Side-chain substitutions in a minibinder against Cas2

The target was the bacterial CRISPR-associated endoribonuclease Cas2.

Target sequence: MLIISYDIANDKIRTKFSKFLTKYGRRIQYSVYEIQNSDRLLSVIQAEIEGTFEPQFSPADTVLIVPISLADEKKIIKYGYGANDDLDFLFIE

Starting binder sequence: SPTVEQLAQRLEDAINELRDLANRVDDPEVGARGRRMVRLSSRLLAAYKQLAETAGPEKREGIKNALRLVIDMVNSAVAAVRRAMS

Predicted starting complex, target first:
Amino acid sequence: MLIISYDIANDKIRTKFSKFLTKYGRRIQYSVYEIQNSDRLLSVIQAEIEGTFEPQFSPADTVLIVPISLADEKKIIKYGYGANDDLDFLFIE
Amino acid sequence: SPTVEQLAQRLEDAINELRDLANRVDDPEVGARGRRMVRLSSRLLAAYKQLAETAGPEKREGIKNALRLVIDMVNSAVAAVRRAMS
Repeated sequence: MLIISYDIANDKIRTKFSKFLTKYGRRIQYSVYEIQNSDRLLSVIQAEIEGTFEPQFSPADTVLIVPISLADEKKIIKYGYGANDDLDFLFIE
Repeated sequence: SPTVEQLAQRLEDAINELRDLANRVDDPEVGARGRRMVRLSSRLLAAYKQLAETAGPEKREGIKNALRLVIDMVNSAVAAVRRAMS
């Protein structure tokens, strides 16, 4: 299972993103979706974010994909302008 | 081993610390990034609390793992804001 949390400033892009997520899951909190996951579905979601939504993001826009899994090696997946560089937020790792 | 409720409290405490630091840091970009992390992580916390109310044992263990990931992410942001305040 995946939890997707996002902060997208542009109302039009945010609405399109929420409609996209509704195809695969349900809204459980403001700008948070629960997605019943498979590895294939995660790949589909990532491809759409990377190909359609991320090019339209403003500098502050962020998407977090947080797994709910018994496997403790899973990581948070981040999208957004500068979000893929840990130094953008942390400065020094 | 901590419960979902204990991990949720640890996340809330970390979020509150980040909020305080992000509002006090002089660098406006660092402050804005900190407050963004506060918003995203606060929404995740609320979602995990809601999911845990009806979760079975396996899903609760998955929620604990997710809470640990988010705690680590918020604590890293706290450390980064603290370094920017030096």

All structures and all effects of sequence changes were predicted by computation rather than measured.

In the first trial, R33K and L40A were made in the binder, and affinity for the target was predicted to decrease. Leu40, on the binder's second helix, had rested against target Ser5, Tyr6, Asp7, Thr62 and Leu64, whereas alanine only grazed Ser5 and Leu64. On the same helix, Lys33 traded the arginine's contacts with target Asp88 and Phe89 for Tyr81, Leu90 and Phe91. Lost packing may have mattered in this setting, but the two effects were not separated. The starting design remained the current lead.

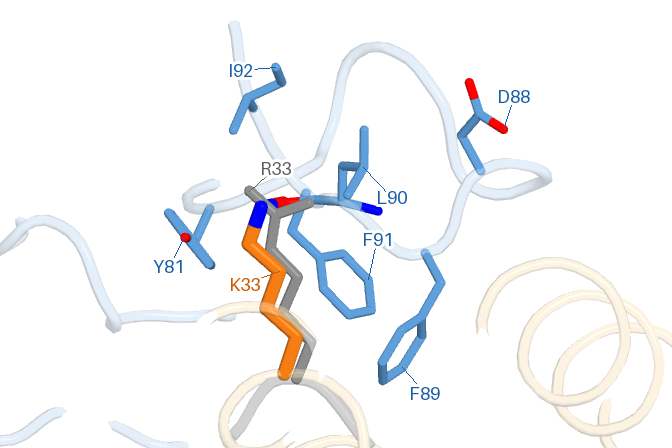
R33K is shown with the old side chain in gray, the new one in orange, and target residues including Tyr81, Asp88, Phe89 and Phe91 in blue. Dashes in these pictures mark polar contacts in a single prediction; a bond that most other predictions lack is treated as absent in the text.

Predicted affinity after the second trial, R36S with A77S, was improved. Binder Arg36 had leaned on target Ala60, and the shorter serine instead formed a hydrogen bond to target Asp7. Ser77, on the binder's third helix, touched target Phe89 as alanine had. Binder Arg43 also gained a salt bridge to Asp7, and the Leu40 backbone a hydrogen bond to target Ser5, suggesting that the second helix sat more snugly. Both substitutions were carried forward.

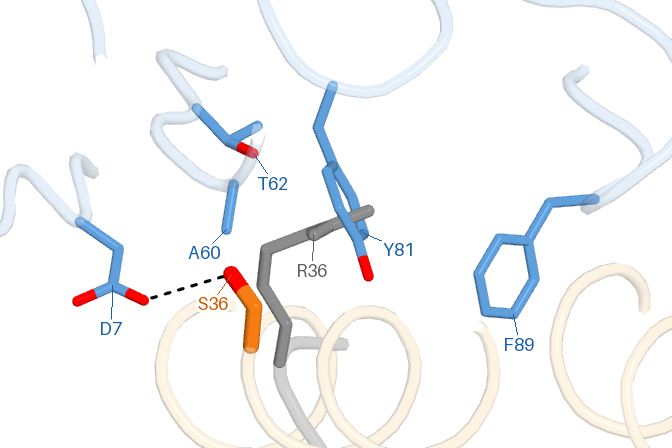
R36S is shown with target Asp7, Ala60 and Thr62.

K59F and S77W were computed against the current lead, and the outcome was negative for binding. On the third helix, Phe59 kept the lysine's contact with target Met1 but, being uncharged, lost the salt bridge to target Glu34. Binder Trp77 lay against target Tyr81 and Leu87 instead of Phe89. Either the missing charge or the added bulk could have been responsible, and neither substitution was kept.

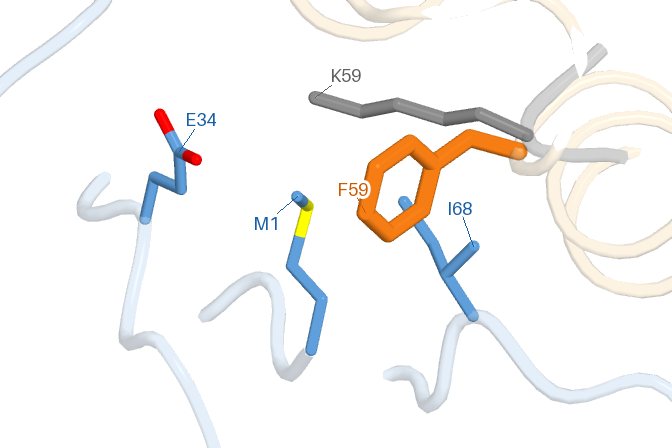
K59F is shown with target Met1, Glu34 and Ile68.

The next trial evaluated V30F, Y48L and L51W, and this binder was predicted to bind far more weakly than the current lead. Binder Phe30 found no lasting partner. Leu48 kept target Ile3 but lost Ile68, while Trp51 left target Ile28 and spread over Met1, Ile3, Glu34 and Ile68. The hydrogen bonds to target Asp7 and Ser5 disappeared, so reshaping one end of the second helix may have disturbed its fit farther along.

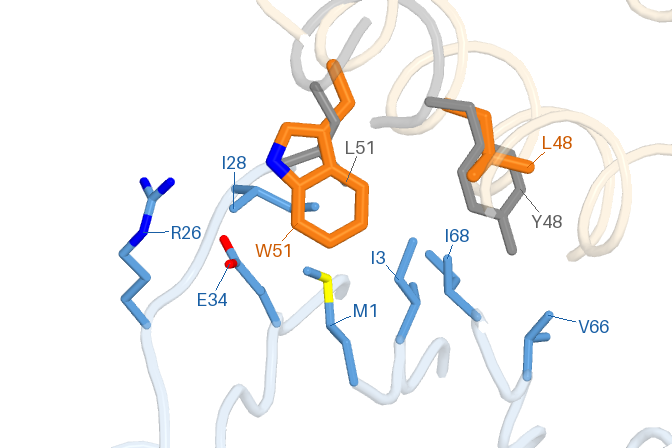
L51W and Y48L are shown with target Met1, Ile3, Ile28, Glu34 and Ile68.

What V30E and A47L produced was much weaker predicted binding. Binder Val30 had made no steady contact, whereas Ala47 had sat against target Ile28. The variant could not be placed reliably on the target, so its contacts were unknown. Crowding by leucine was plausible, although the new charge at position 30 could also have contributed.

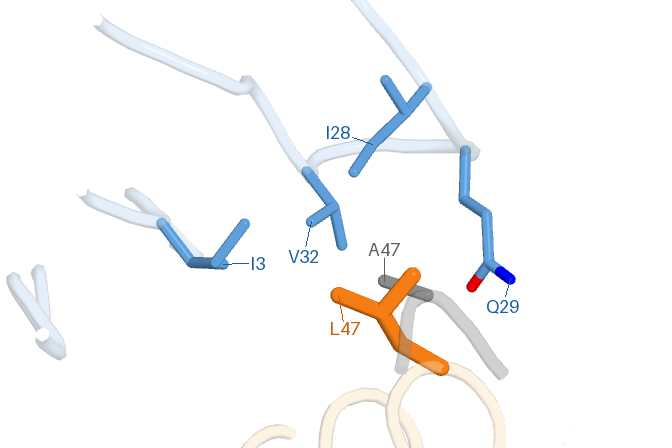
A47L is shown with target Ile3, Ile28, Gln29 and Val32.

Modelled binding after Y48R and A66L deteriorated sharply. Binder Tyr48 had covered target Ile3 and Ile68, and binder Ala66, on the third helix, had brushed target Val66, Pro67 and Ile68. No trustworthy arrangement of the complex emerged. Burying a charge among isoleucines is generally costly, and the leucine may also have lacked room.

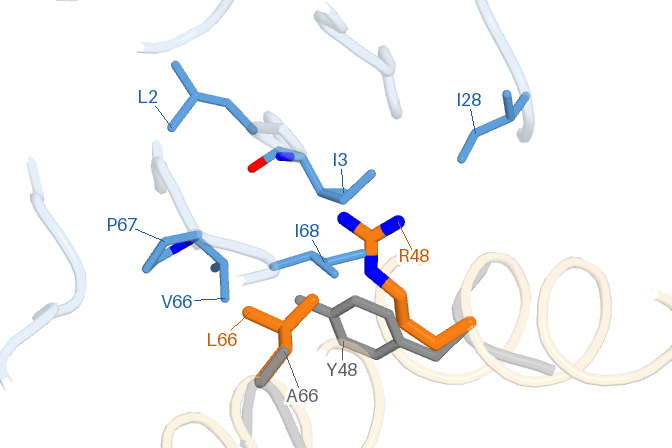
Y48R and A66L are laid onto the earlier design's pose, with target Ile3, Val66, Pro67 and Ile68.

With A47T and Q50V, affinity was expected to fall below that of the current lead. Binder Thr47 kept target Ile28, reached Val32 and hydrogen-bonded to Gln29. Binder Val50, however, could not replace the glutamine's hydrogen bond to Gln29, and binder Tyr48 and Leu51 both lost target Ile3. The new contacts apparently did not repay these losses.

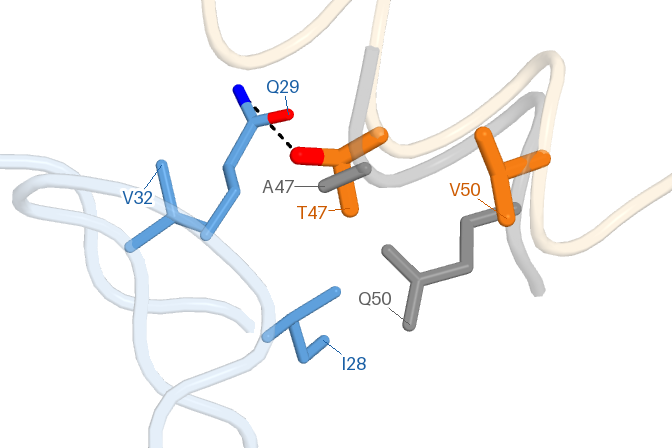
A47T and Q50V are shown with target Ile28, Gln29 and Val32.

Computed affinity after L40W and L51S was greatly reduced. Binder Leu40 had occupied the patch around target Ser5 and Leu64, and Leu51 had met target Ile3 and Ile28. The variant's position on the target was uncertain. Tryptophan may have been too large for the first site, or serine too small and polar for the second.

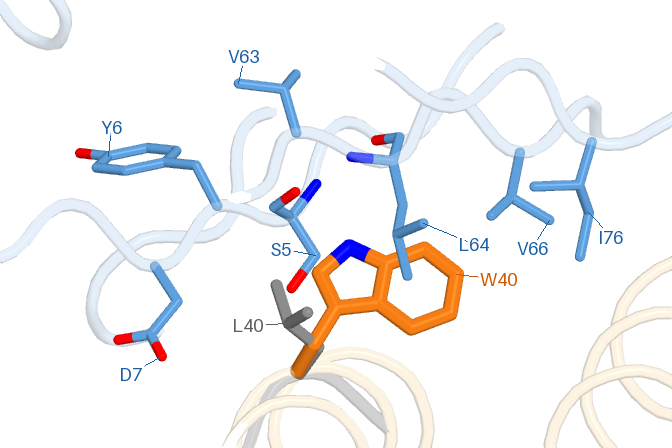
L40W is laid onto the earlier design's pose, with target Ser5, Tyr6, Asp7 and Leu64.

R43K and A46Y were compared with the current lead, and the predicted outcome was negative for binding. Binder Lys43 preserved the hydrogen bond to the backbone of target Tyr6 but lost the arginine's salt bridge to Asp7 and its contacts with Tyr30 and Ser31. Binder Tyr46 touched target Gln29, as alanine had. The hydrogen bonds from binder Ser36 to Asp7 and from Gln50 to Gln29 also vanished, so a thinner polar network was a possible cause.

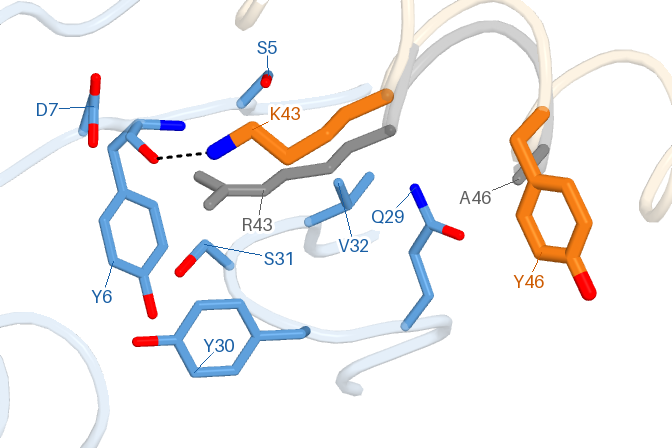
R43K and A46Y are shown with target Tyr6, Asp7, Gln29 and Tyr30.

The tenth trial evaluated G34V and G62L, giving a binder expected to bind more weakly than the current lead. Binder position 34 only skimmed target Phe89 with either residue. On the third helix, Leu62 pressed against target Ile68, Ser69 and Leu70, which glycine had scarcely reached, but binder Ile63 lost target Ile68 and binder Leu69 lost target Pro67. Filling an apparent gap may have displaced the neighbours.

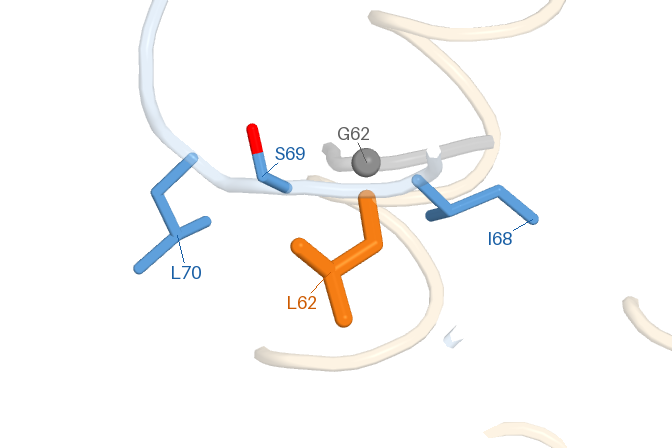
G62L is shown with target Ile68, Ser69 and Leu70.

What L40A and R43G produced was tighter predicted binding. Binder Ala40 kept the backbone hydrogen bond to target Ser5 and the packing against Thr62 and Leu64, while Gly43 gave up the arginine's bonds to target Tyr6 and Asp7. In return, binder Ser36 gained hydrogen bonds to target Thr62 and the Ala60 backbone, and binder Met37 reached Leu64. Smaller side chains perhaps let the helix settle differently. L40A had been part of a losing pair in the first trial, so its companions evidently mattered. Both substitutions joined R36S and A77S in the current lead.

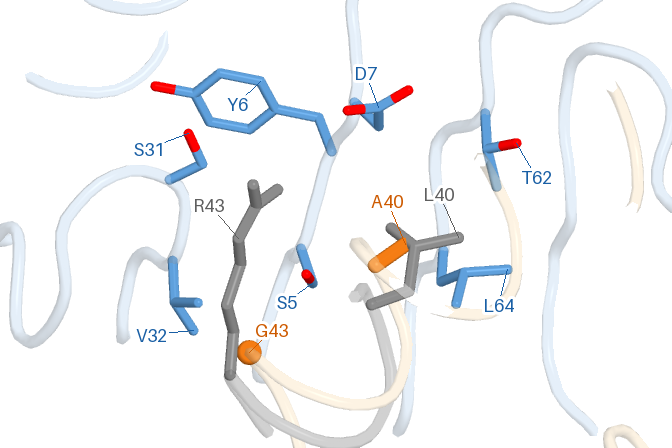
L40A and R43G are shown with target Ser5, Tyr6, Asp7, Thr62 and Leu64.

Modelled binding after M37I, A40L and Y48F improved. The restored binder Leu40 again packed against target Ser5, Tyr6 and Asp7 as well as Thr62 and Leu64. Binder Phe48 held target Ile3 and Ile68 without the tyrosine hydroxyl, Ile37 had no persistent contact, and Ser36 lost its newly acquired hydrogen bonds. Fuller packing at 40 and a less polar ring at 48 were reasonable explanations, though neither was isolated. This variant, still carrying Gly43, became the current lead.

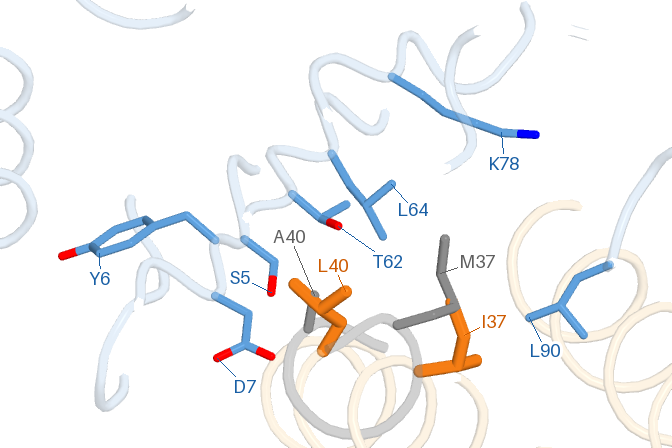
A40L and M37I are shown with target Ser5, Tyr6, Asp7, Thr62 and Leu64.

With E29G, A46M and V81I, affinity was predicted to stay about level. Binder Gly29 lost the glutamate's faint contact with target Tyr81, Met46 lay against target Gln29 as alanine had, and binder Ile81 newly reached target Phe89. The added contact brought no evident net benefit, and the current lead was retained.

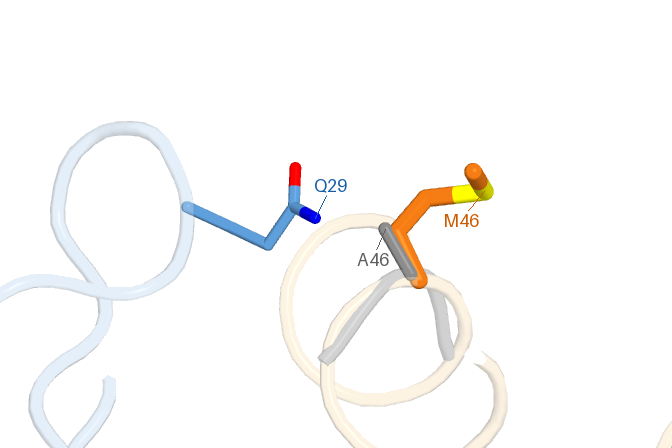
A46M is shown with target Gln29.

Expected affinity after L40F, F48S and L51R was much reduced. Binder Leu40 had covered the patch around target Ser5 and Leu64, while Phe48 and Leu51 had together covered target Ile3, Ile28 and Ile68. No dependable binding geometry was obtained. Polar or charged replacements probably suited those isoleucines poorly, and the ring at 40 may have been too bulky.

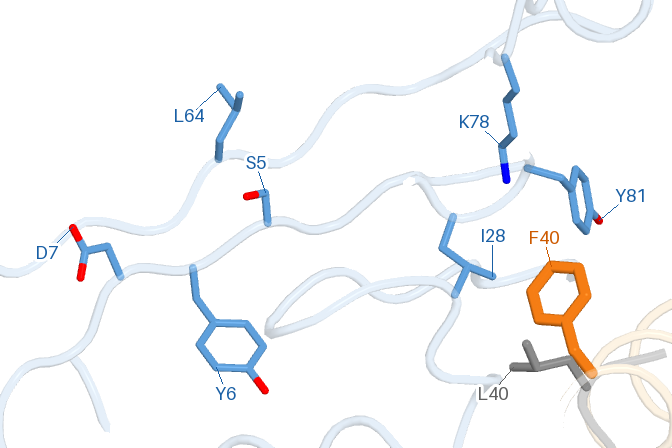
L40F is shown with target Ser5, Tyr6, Asp7 and Leu64.

L44F, A46T and A47I were computed against the current lead, with a strongly negative outcome for binding. Binder Phe44 added target Leu64 to the leucine's partners, Ile3, Ser5 and Val66. Binder Ile47 extended beyond target Ile28 to Ile3, Gln29 and Val32, and Thr46 stayed on Gln29. Yet the hydrogen bonds from binder Leu40 to Ser5 and Gln50 to Gln29 were lost, as was the contact of binder Leu51 with Ile3. The larger side chains may have propped the helix away from the target's strands.

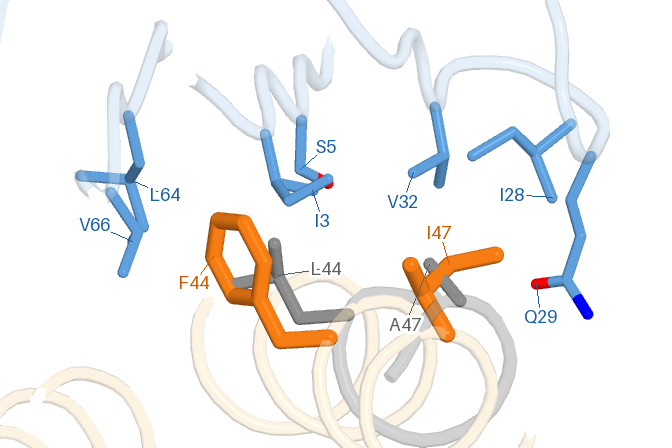
L44F and A47I are shown with target Ile3, Ser5, Ile28, Leu64 and Val66.

The next trial evaluated E29W and M73L, and this binder was predicted to bind about as strongly as the current lead. Binder Trp29 did not engage the target steadily. On the third helix, Leu73 kept target Ile76 but lost the methionine's contact with Leu64, a loss that seemed tolerable. Neither substitution was carried forward.

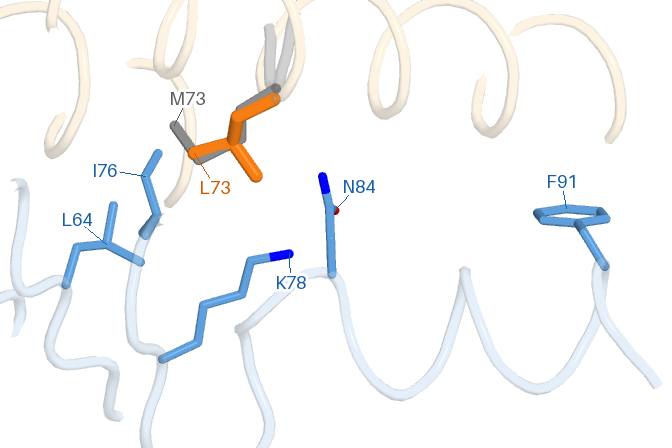
M73L is shown with target Leu64 and Ile76.

What M73F and S77G produced was essentially unaltered predicted binding. Binder Phe73 retained target Leu64 and Ile76 and added Lys78 and Leu87, while neither serine nor glycine at 77 had a stable partner. The contacts did not explain why the extra packing brought no gain, and the current lead stood.

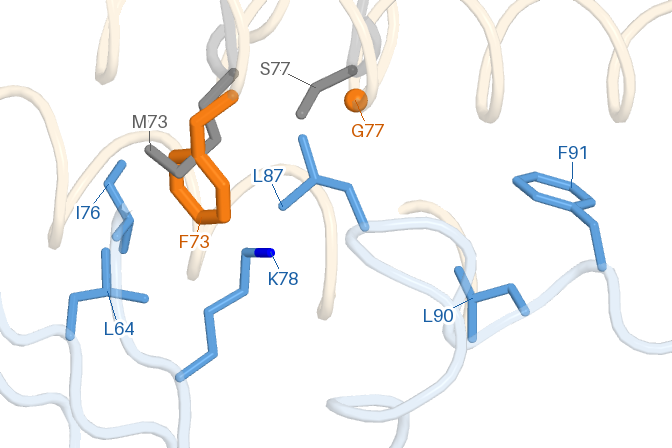
M73F and S77G are shown with target Leu64, Ile76, Lys78 and Leu87.

Computed binding after I37M and S77A remained comparable. Both restored starting residues touched target Phe89, where binder Ile37 and Ser77 had made no lasting contact. This suggested that these contacts added little, and the current lead was kept.

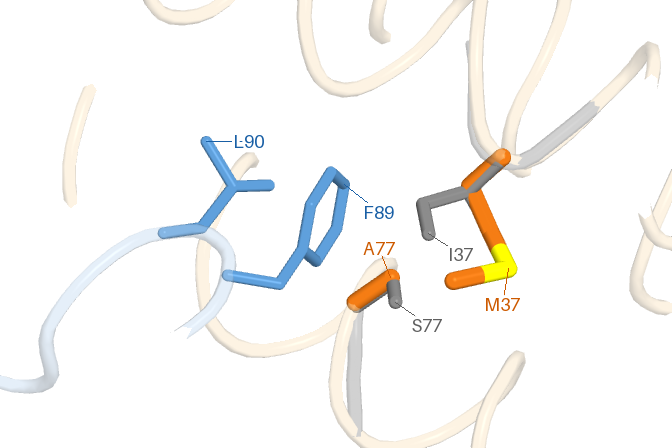
S77A and I37M are shown with target Phe89 and Leu90.

The best design overall came from the twelfth trial. It differed from the start by R36S, M37I, R43G, Y48F and A77S, had a confidently modelled interface, and was predicted to bind far better.

Final binder sequence: SPTVEQLAQRLEDAINELRDLANRVDDPEVGARGRSIVRLSSGLLAAFKQLAETAGPEKREGIKNALRLVIDMVNSSVAAVRRAMS

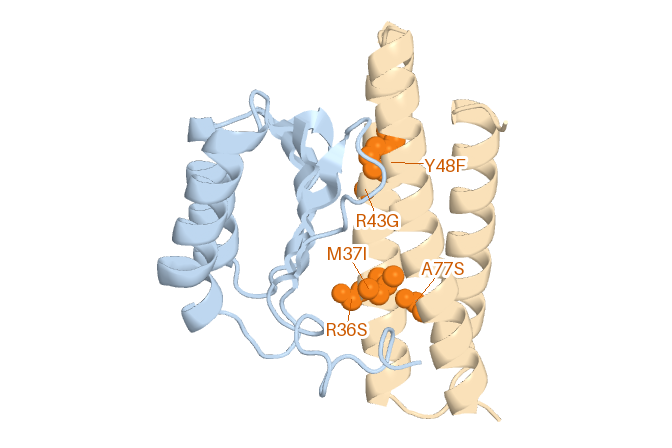
The whole final complex is shown with the target in pale blue, the binder in pale orange, and side chains that differ from the start as orange spheres.

Overall, the predictions favored a closely fitted hydrophobic face on the binder's second helix, laid against the target's strands. Binder Leu40 covered target Ser5, Thr62 and Leu64, Leu44 met target Ile3 and Val66, and a small Ala47 sat against target Ile28. An aromatic residue at 48 and leucine at 51 covered target Ile3, Ile28 and Ile68. Around this core, the favored design had binder Ser36 and Arg39 bonding to target Asp7, binder Gln50 bonding to target Gln29, and glycine at 43. On the third helix, binder Ile63, Leu69, Val70 and Met73 extended the hydrophobic face, with leucine or phenylalanine also tolerated at 73.

The predictions disfavored variants with aromatic residues at binder positions 40 or 44, larger residues at 47 or 62, polar or charged replacements for the ring at 48 or the leucine at 51, tryptophan at 51 or 77, or hydrophobic replacements for Gln50 or Lys59. Because substitutions always came in groups, each preference remained an inference. Taken together, the predictions favored side chains that preserved their neighbours' fit over those that merely touched more of the target.